Substitutions in a nanobody modelled against general stress protein 13

The target was general stress protein 13 from Lactobacillales, possibly a single domain of it: MKIGDKLKGVITGIKPYGAFVSLENGTTGLIHISEIKTGYIDNIYNTLKVDQDVLVQVVDFDEFTQKASLSLRTLEEEKIKFLIATVSQIVD

The starting binder was a nanobody, numbered sequentially along its chain: QVQLQESGGGLVQAGGSLRLSCAASGNISSINAYGWYRQAPGKERELVASIVGPDYTNYADSVKGRFTISRDNAKNTVYLQMNSLKPEDTAVYYCAAGRLGTADDDPTKESSYRYWGQGTQVTVSS

All structures and binding effects described here came from computation, and none was measured.

The first mutant carried T102->N in the binder's CDR3. The starting design had no reliable docked position, so no contacts could be assigned to T102. The prediction was that this substitution would improve binding, and the mutant became the running best. N102 only grazed the target's F20, T28 and K67, contacts too slight to explain the gain.

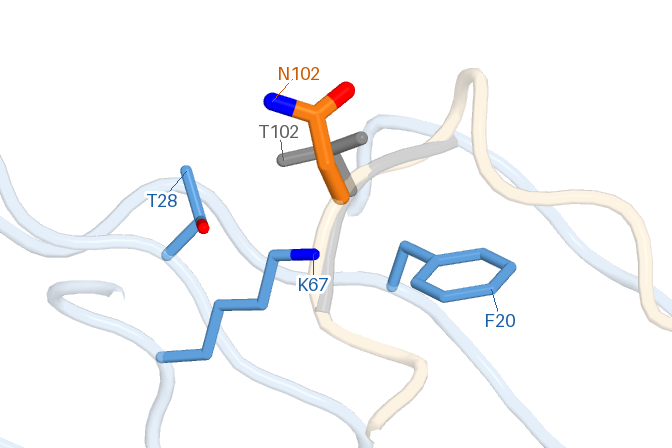
T102->N beside target F20, T28 and K67, with the old side chain in gray, the new one in orange and target residues in blue. The close-ups each come from a single predicted structure, whose polar contacts are dashed; the discussion ignores those that don't recur across predictions.

G101->R altered the neighboring binder position, where the glycine backbone made hydrogen bonds to target T28 and to the backbone of target G29. The complex was predicted to form far less readily, and glycine was kept. The mutant had no dependable binding mode. Such a close approach between backbones probably left no room for a long side chain.

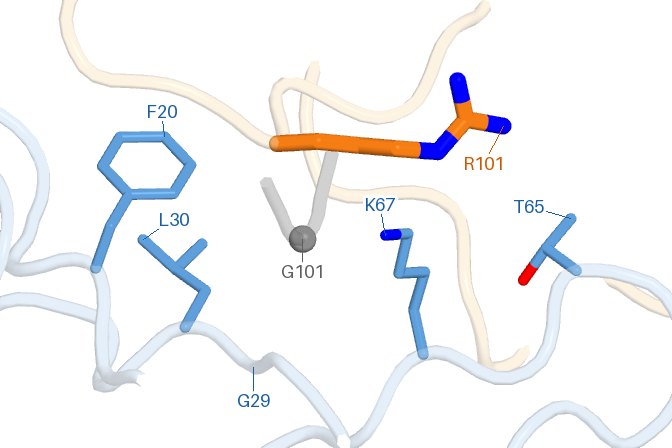
G101->R with target F20, G29, L30, T65 and K67.

L100->K replaced a CDR3 leucine that rested against the target's Y17 and F20. In short, the forecast was much worse binding, and leucine stayed. The mutant could not be placed on the target with confidence. Lysine presumably brought a charge, costly to remove from water, to an aromatic patch better served by a hydrocarbon.

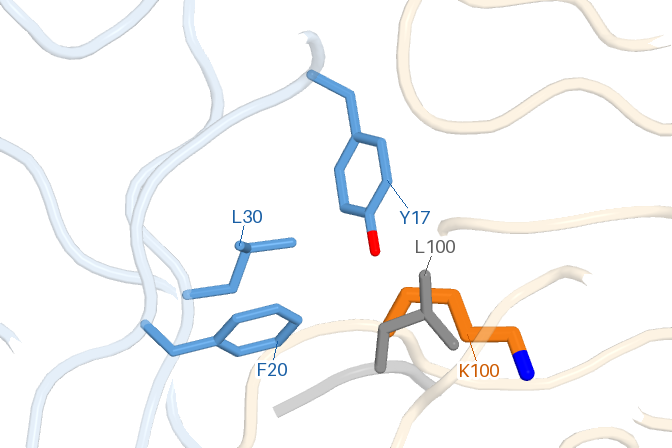
L100->K, laid onto the earlier design's pose, with target Y17, F20 and L30.

In the binder's CDR2, D55->E lengthened an acidic side chain that only brushed target H32. Binding was expected to be compromised, and the substitution was dropped. No reliable docking remained, a result that the faint original contact did not explain.

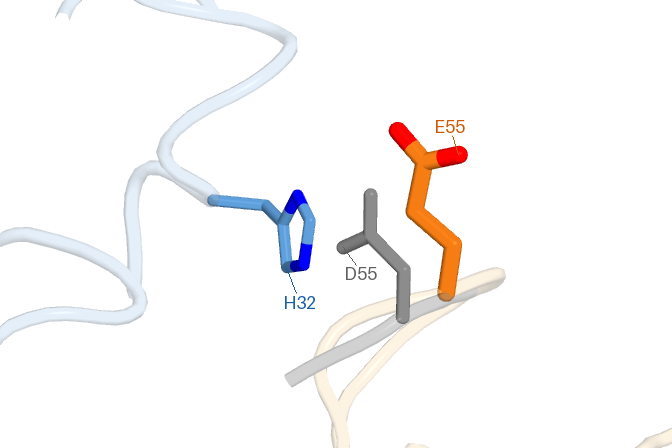
D55->E with target H32.

R99->M changed a well-connected CDR3 residue. The arginine formed a salt bridge with target D60, lay against D62 and K67, and hydrogen-bonded to S69 and to the backbone of K67, while its own backbone also bonded to K67. With this substitution the complex was predicted to form far more readily, and the mutant became the running best.

M99 packed against target D62, K67 and A68 and kept its backbone hydrogen bond to K67. In CDR1, binder S29 and the backbone of S30 gained hydrogen bonds to target D60, while binder P54 and P107 lost their packing on target H32 and Y17, respectively. Methionine may have fitted the site more closely while freeing D60 for CDR1. A salt bridge can be worth less than the arrangement that replaces it.

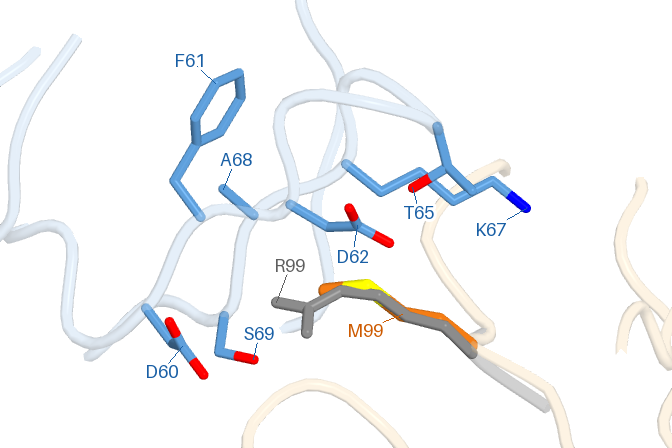
R99->M with target D60, D62, K67, A68 and S69.

S29->V removed the CDR1 hydroxyl that now bonded to target D60. The computed verdict was much worse binding, so serine was retained. Valine merely packed against D60, and new contacts of binder P54 with target H32 and binder M99 with target S69 did not compensate. The likely cost was a carboxylate left against a nonpolar group in place of a hydrogen-bond donor.

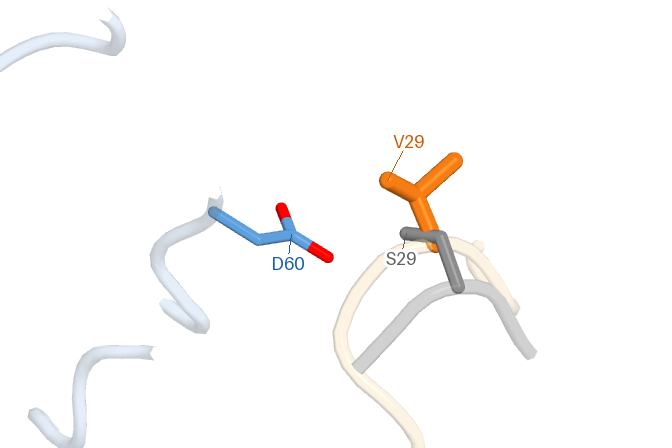
S29->V with target D60.

Y56->L exchanged a CDR2 tyrosine that lay against the target's P16 and Y17. Modelled binding was severely compromised, and tyrosine stayed. Leucine still reached Y17 but met I33 instead of P16. Binder P54 and M99 gained packing on target H32 and S69, respectively, and binder N102 gained a hydrogen bond to target T28. Despite these additions, the flat tyrosine ring was probably the better partner for the proline and tyrosine rings of this target loop.

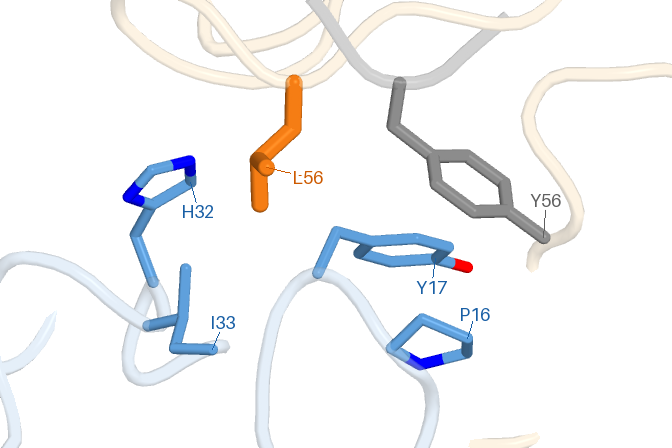
Y56->L with target P16, Y17, H32 and I33.

M99->L substituted one hydrophobic residue for another at the binder position that packed on target D62, K67 and A68 and made a backbone bond to K67. The complex was expected to form much less readily, and methionine was kept. The mutant had no well-defined placement. Since unbranched arginine and methionine had both docked, the site may have required a slender, flexible chain, which branched leucine could not supply.

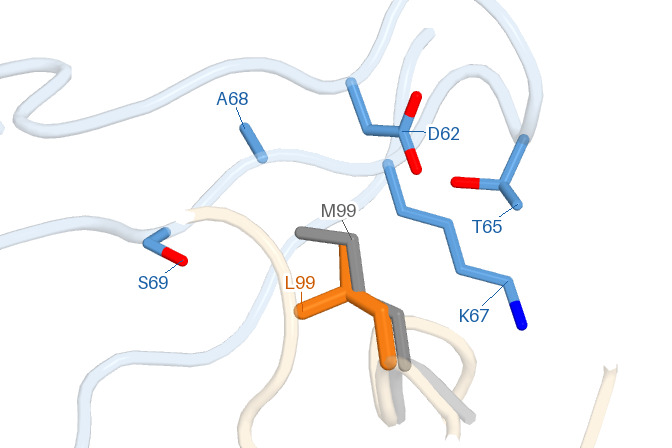
M99->L with target D62, K67, A68 and S69.

L100->V shortened the binder side chain resting on target Y17 and F20. The prediction, in brief, was far worse binding, and the substitution was discarded. Again no reliable docking was found. Valine is nonpolar, but it is shorter and branches next to the backbone, so it probably could not reach the two rings as leucine did.

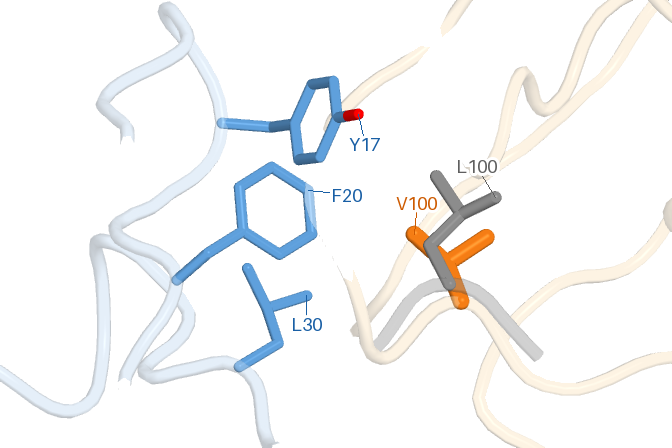
L100->V with target Y17, F20 and L30.

R114->L, toward the end of the binder's CDR3, replaced an arginine that made only glancing contact with target F64. Binding was predicted to be improved, and this mutant became the running best, carrying N102 and M99 with it. L114 packed against F64. A compact hydrocarbon side chain probably covered the phenyl ring better than the long, charged arginine had.

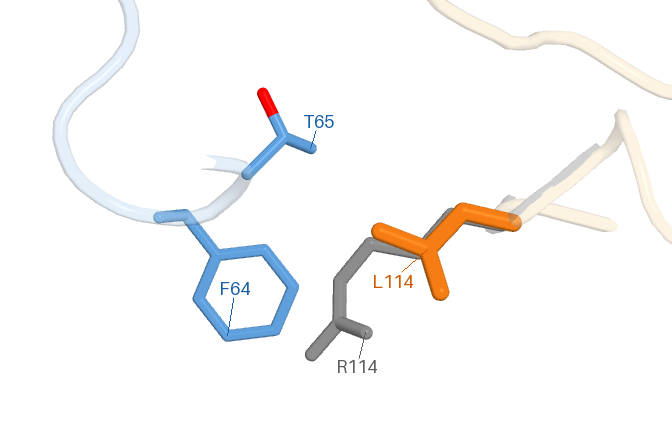
R114->L with target F64 and T65.

N102->D put a negative charge on the binder residue that grazed target F20, T28 and K67. The complex was predicted to form about as readily as before, and asparagine was retained. Aspartate made the same light contacts, and binder S30 gained a hydrogen bond to target D62. No salt bridge to K67 appeared, which suggested that a charge here had little to engage.

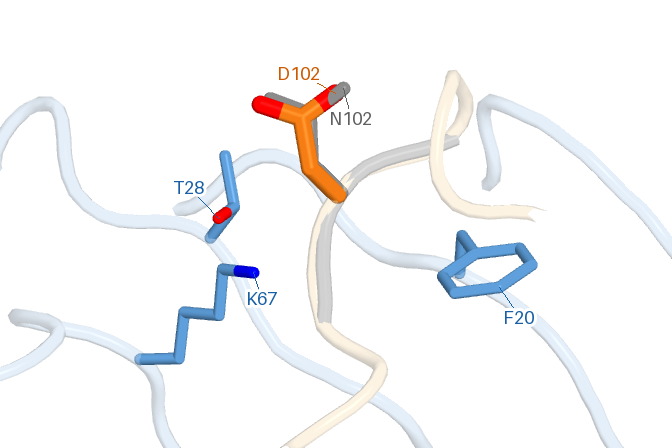
N102->D with target F20, T28 and K67.

E110->P introduced proline at a CDR3 position with no lasting contact with the target. The short forecast was essentially no change in binding, and the running best stood. Proline also made no steady contact. The loop apparently tolerated both the lost charge and the stiffer backbone at this position.

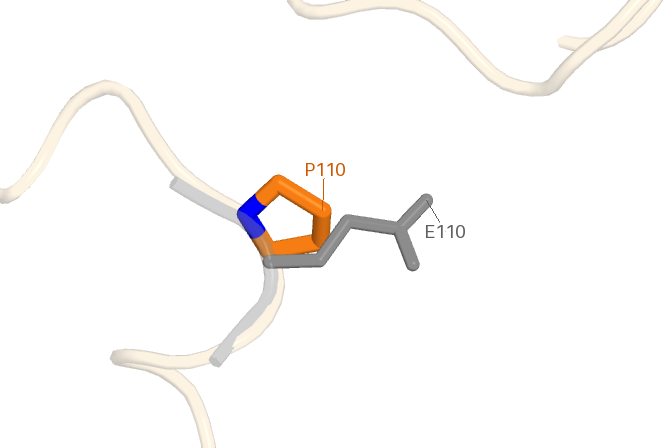
E110->P, with no target residue close enough to be drawn.

A103->S added a hydroxyl to a small CDR3 side chain that sat against target T12 and F20. Predicted binding was left about the same, and alanine stayed. Serine packed on the same residues without gaining a hydrogen bond, so either small side chain seemed to serve.

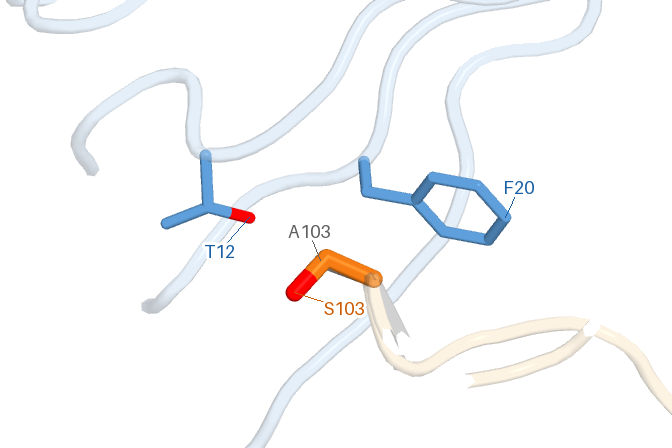
A103->S with target T12 and F20.

Y56->L was then made in the binder that now carried L114, where the tyrosine still lay against target P16 and Y17. The complex was computed to form far less readily, and tyrosine was again kept. This time the mutant had no dependable binding mode at all. The same result in both backgrounds strengthened the inference that the ring mattered.

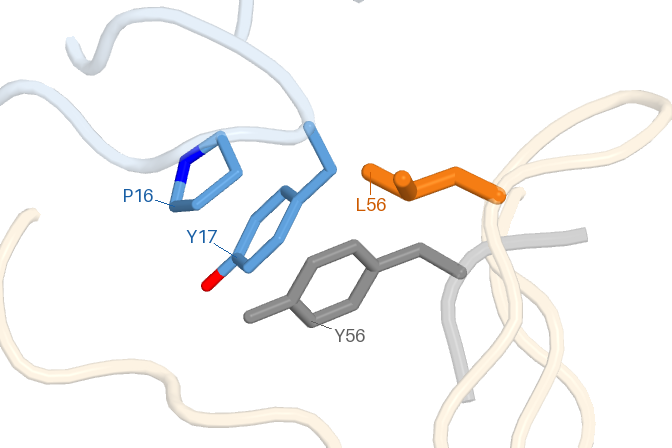
Y56->L with target P16 and Y17.

L100->F offered an aromatic ring in place of the binder leucine packed on target Y17 and F20. The modelled result was much worse binding, and leucine remained. Phenylalanine only skimmed target Y17, F20, L30 and K67. Binder S29 lost its hydrogen bond to target D60, although binder S30 gained one to D62, the binder's V52 backbone gained one to H32, and binder P54 packed on H32. The larger ring probably failed to seat and shifted the binder. Taken with lysine and valine, this pointed to a site selective for shape as well as hydrophobicity.

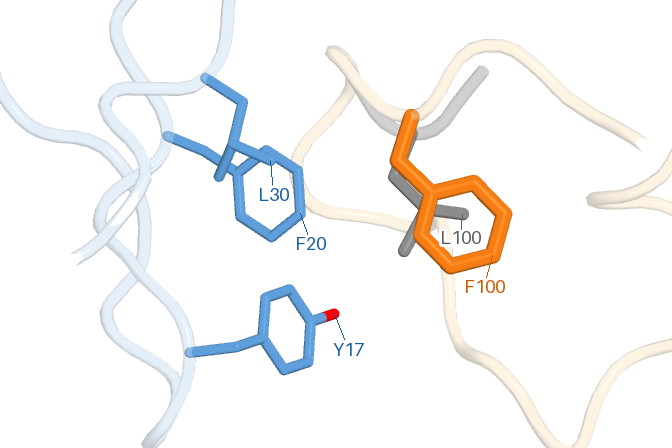
L100->F with target Y17, F20 and L30.

S29->A trimmed away the binder hydroxyl that bonded to target D60. Binding was expected to be compromised, and serine was kept. Alanine hardly contacted D60. Both alanine and valine lacked the hydrogen bond, which was probably their shared defect, and the larger predicted loss with valine may have reflected its extra bulk beside the carboxylate.

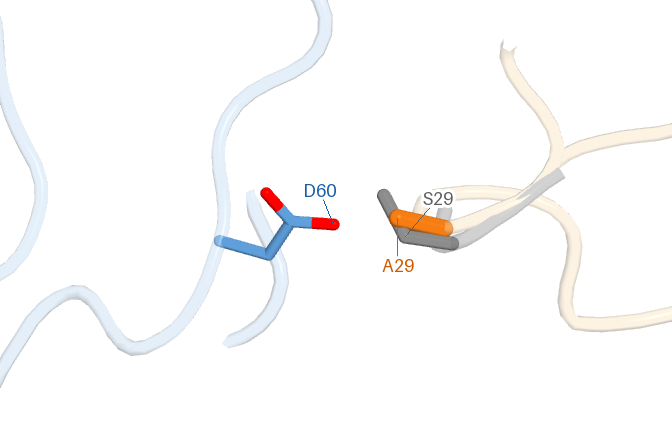
S29->A with target D60.

V52->R replaced a CDR2 valine that packed against target Y17. The complex was predicted to form much less readily, and the substitution was not adopted. The mutant could not be docked reliably. A long, charged side chain was presumably hard to accommodate where a compact nonpolar one had met the ring.

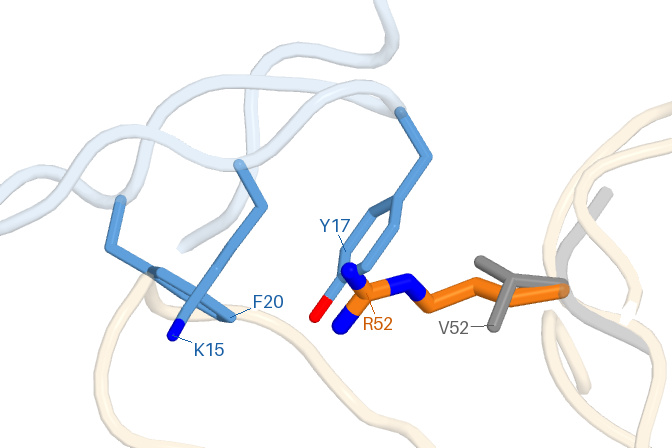
V52->R, laid onto the earlier design's pose, with target K15, Y17 and F20.

S30->D introduced an acid at a CDR1 position that rested against target D62. In brief, far worse binding was predicted, and serine stayed. The aspartate still packed on D62, but its charge lay close to both D60 and D62 of the target. Repulsion among the carboxylates was the likely cause.

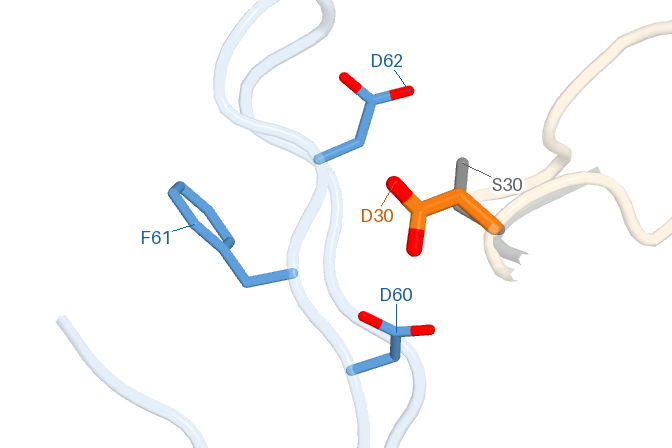
S30->D with target D60, F61 and D62.

The best design overall combined T102->N, R99->M and R114->L. It had a confidently modelled interface and was predicted to bind far better than the starting nanobody.

Its sequence was: QVQLQESGGGLVQAGGSLRLSCAASGNISSINAYGWYRQAPGKERELVASIVGPDYTNYADSVKGRFTISRDNAKNTVYLQMNSLKPEDTAVYYCAAGMLGNADDDPTKESSYLYWGQGTQVTVSS

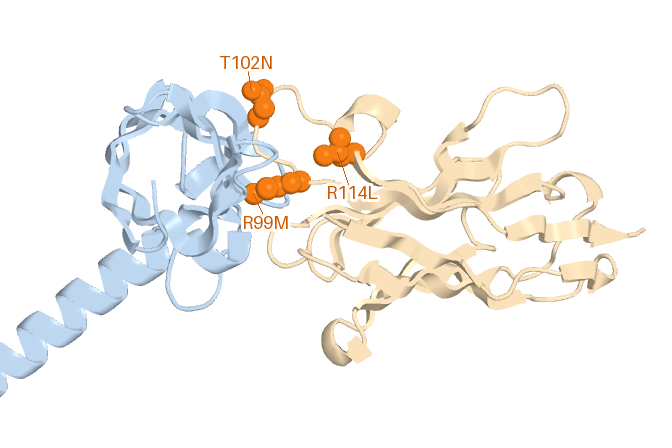
The whole final complex, with the target in pale blue, the binder in pale orange and the side chains that differ from the start as orange spheres.

For this target, the predictions favored closely fitted packing around Y17 and F20. On the binder, that meant leucine at 100 against both rings, compact valine at 52 against Y17, tyrosine at 56 against P16 and Y17, and a small residue at 103 against T12 and F20. Glycine at 101 let the binder's backbone bond to target T28 and G29. Methionine was preferred at binder position 99, against target D62, K67 and A68, and leucine at 114, against target F64. The target's acidic D60 and D62 were best met by the binder's neutral serines at 29 and 30, with S29 donating a hydrogen bond to D60. Binder D105 formed a salt bridge with target K67, although its contribution was never tested.

The predictions disfavored long, charged side chains at binder positions 52, 100 and 101, an acid at 30, loss of the hydroxyl at 29, and glutamate in place of D55. Even exchanges between hydrophobic residues at 56, 99 and 100 were costly, so shape appeared to matter as much as chemical class. There was more freedom at 102, where asparagine and aspartate served about equally and asparagine was preferred to threonine, and at 110, which made no steady contact with the target.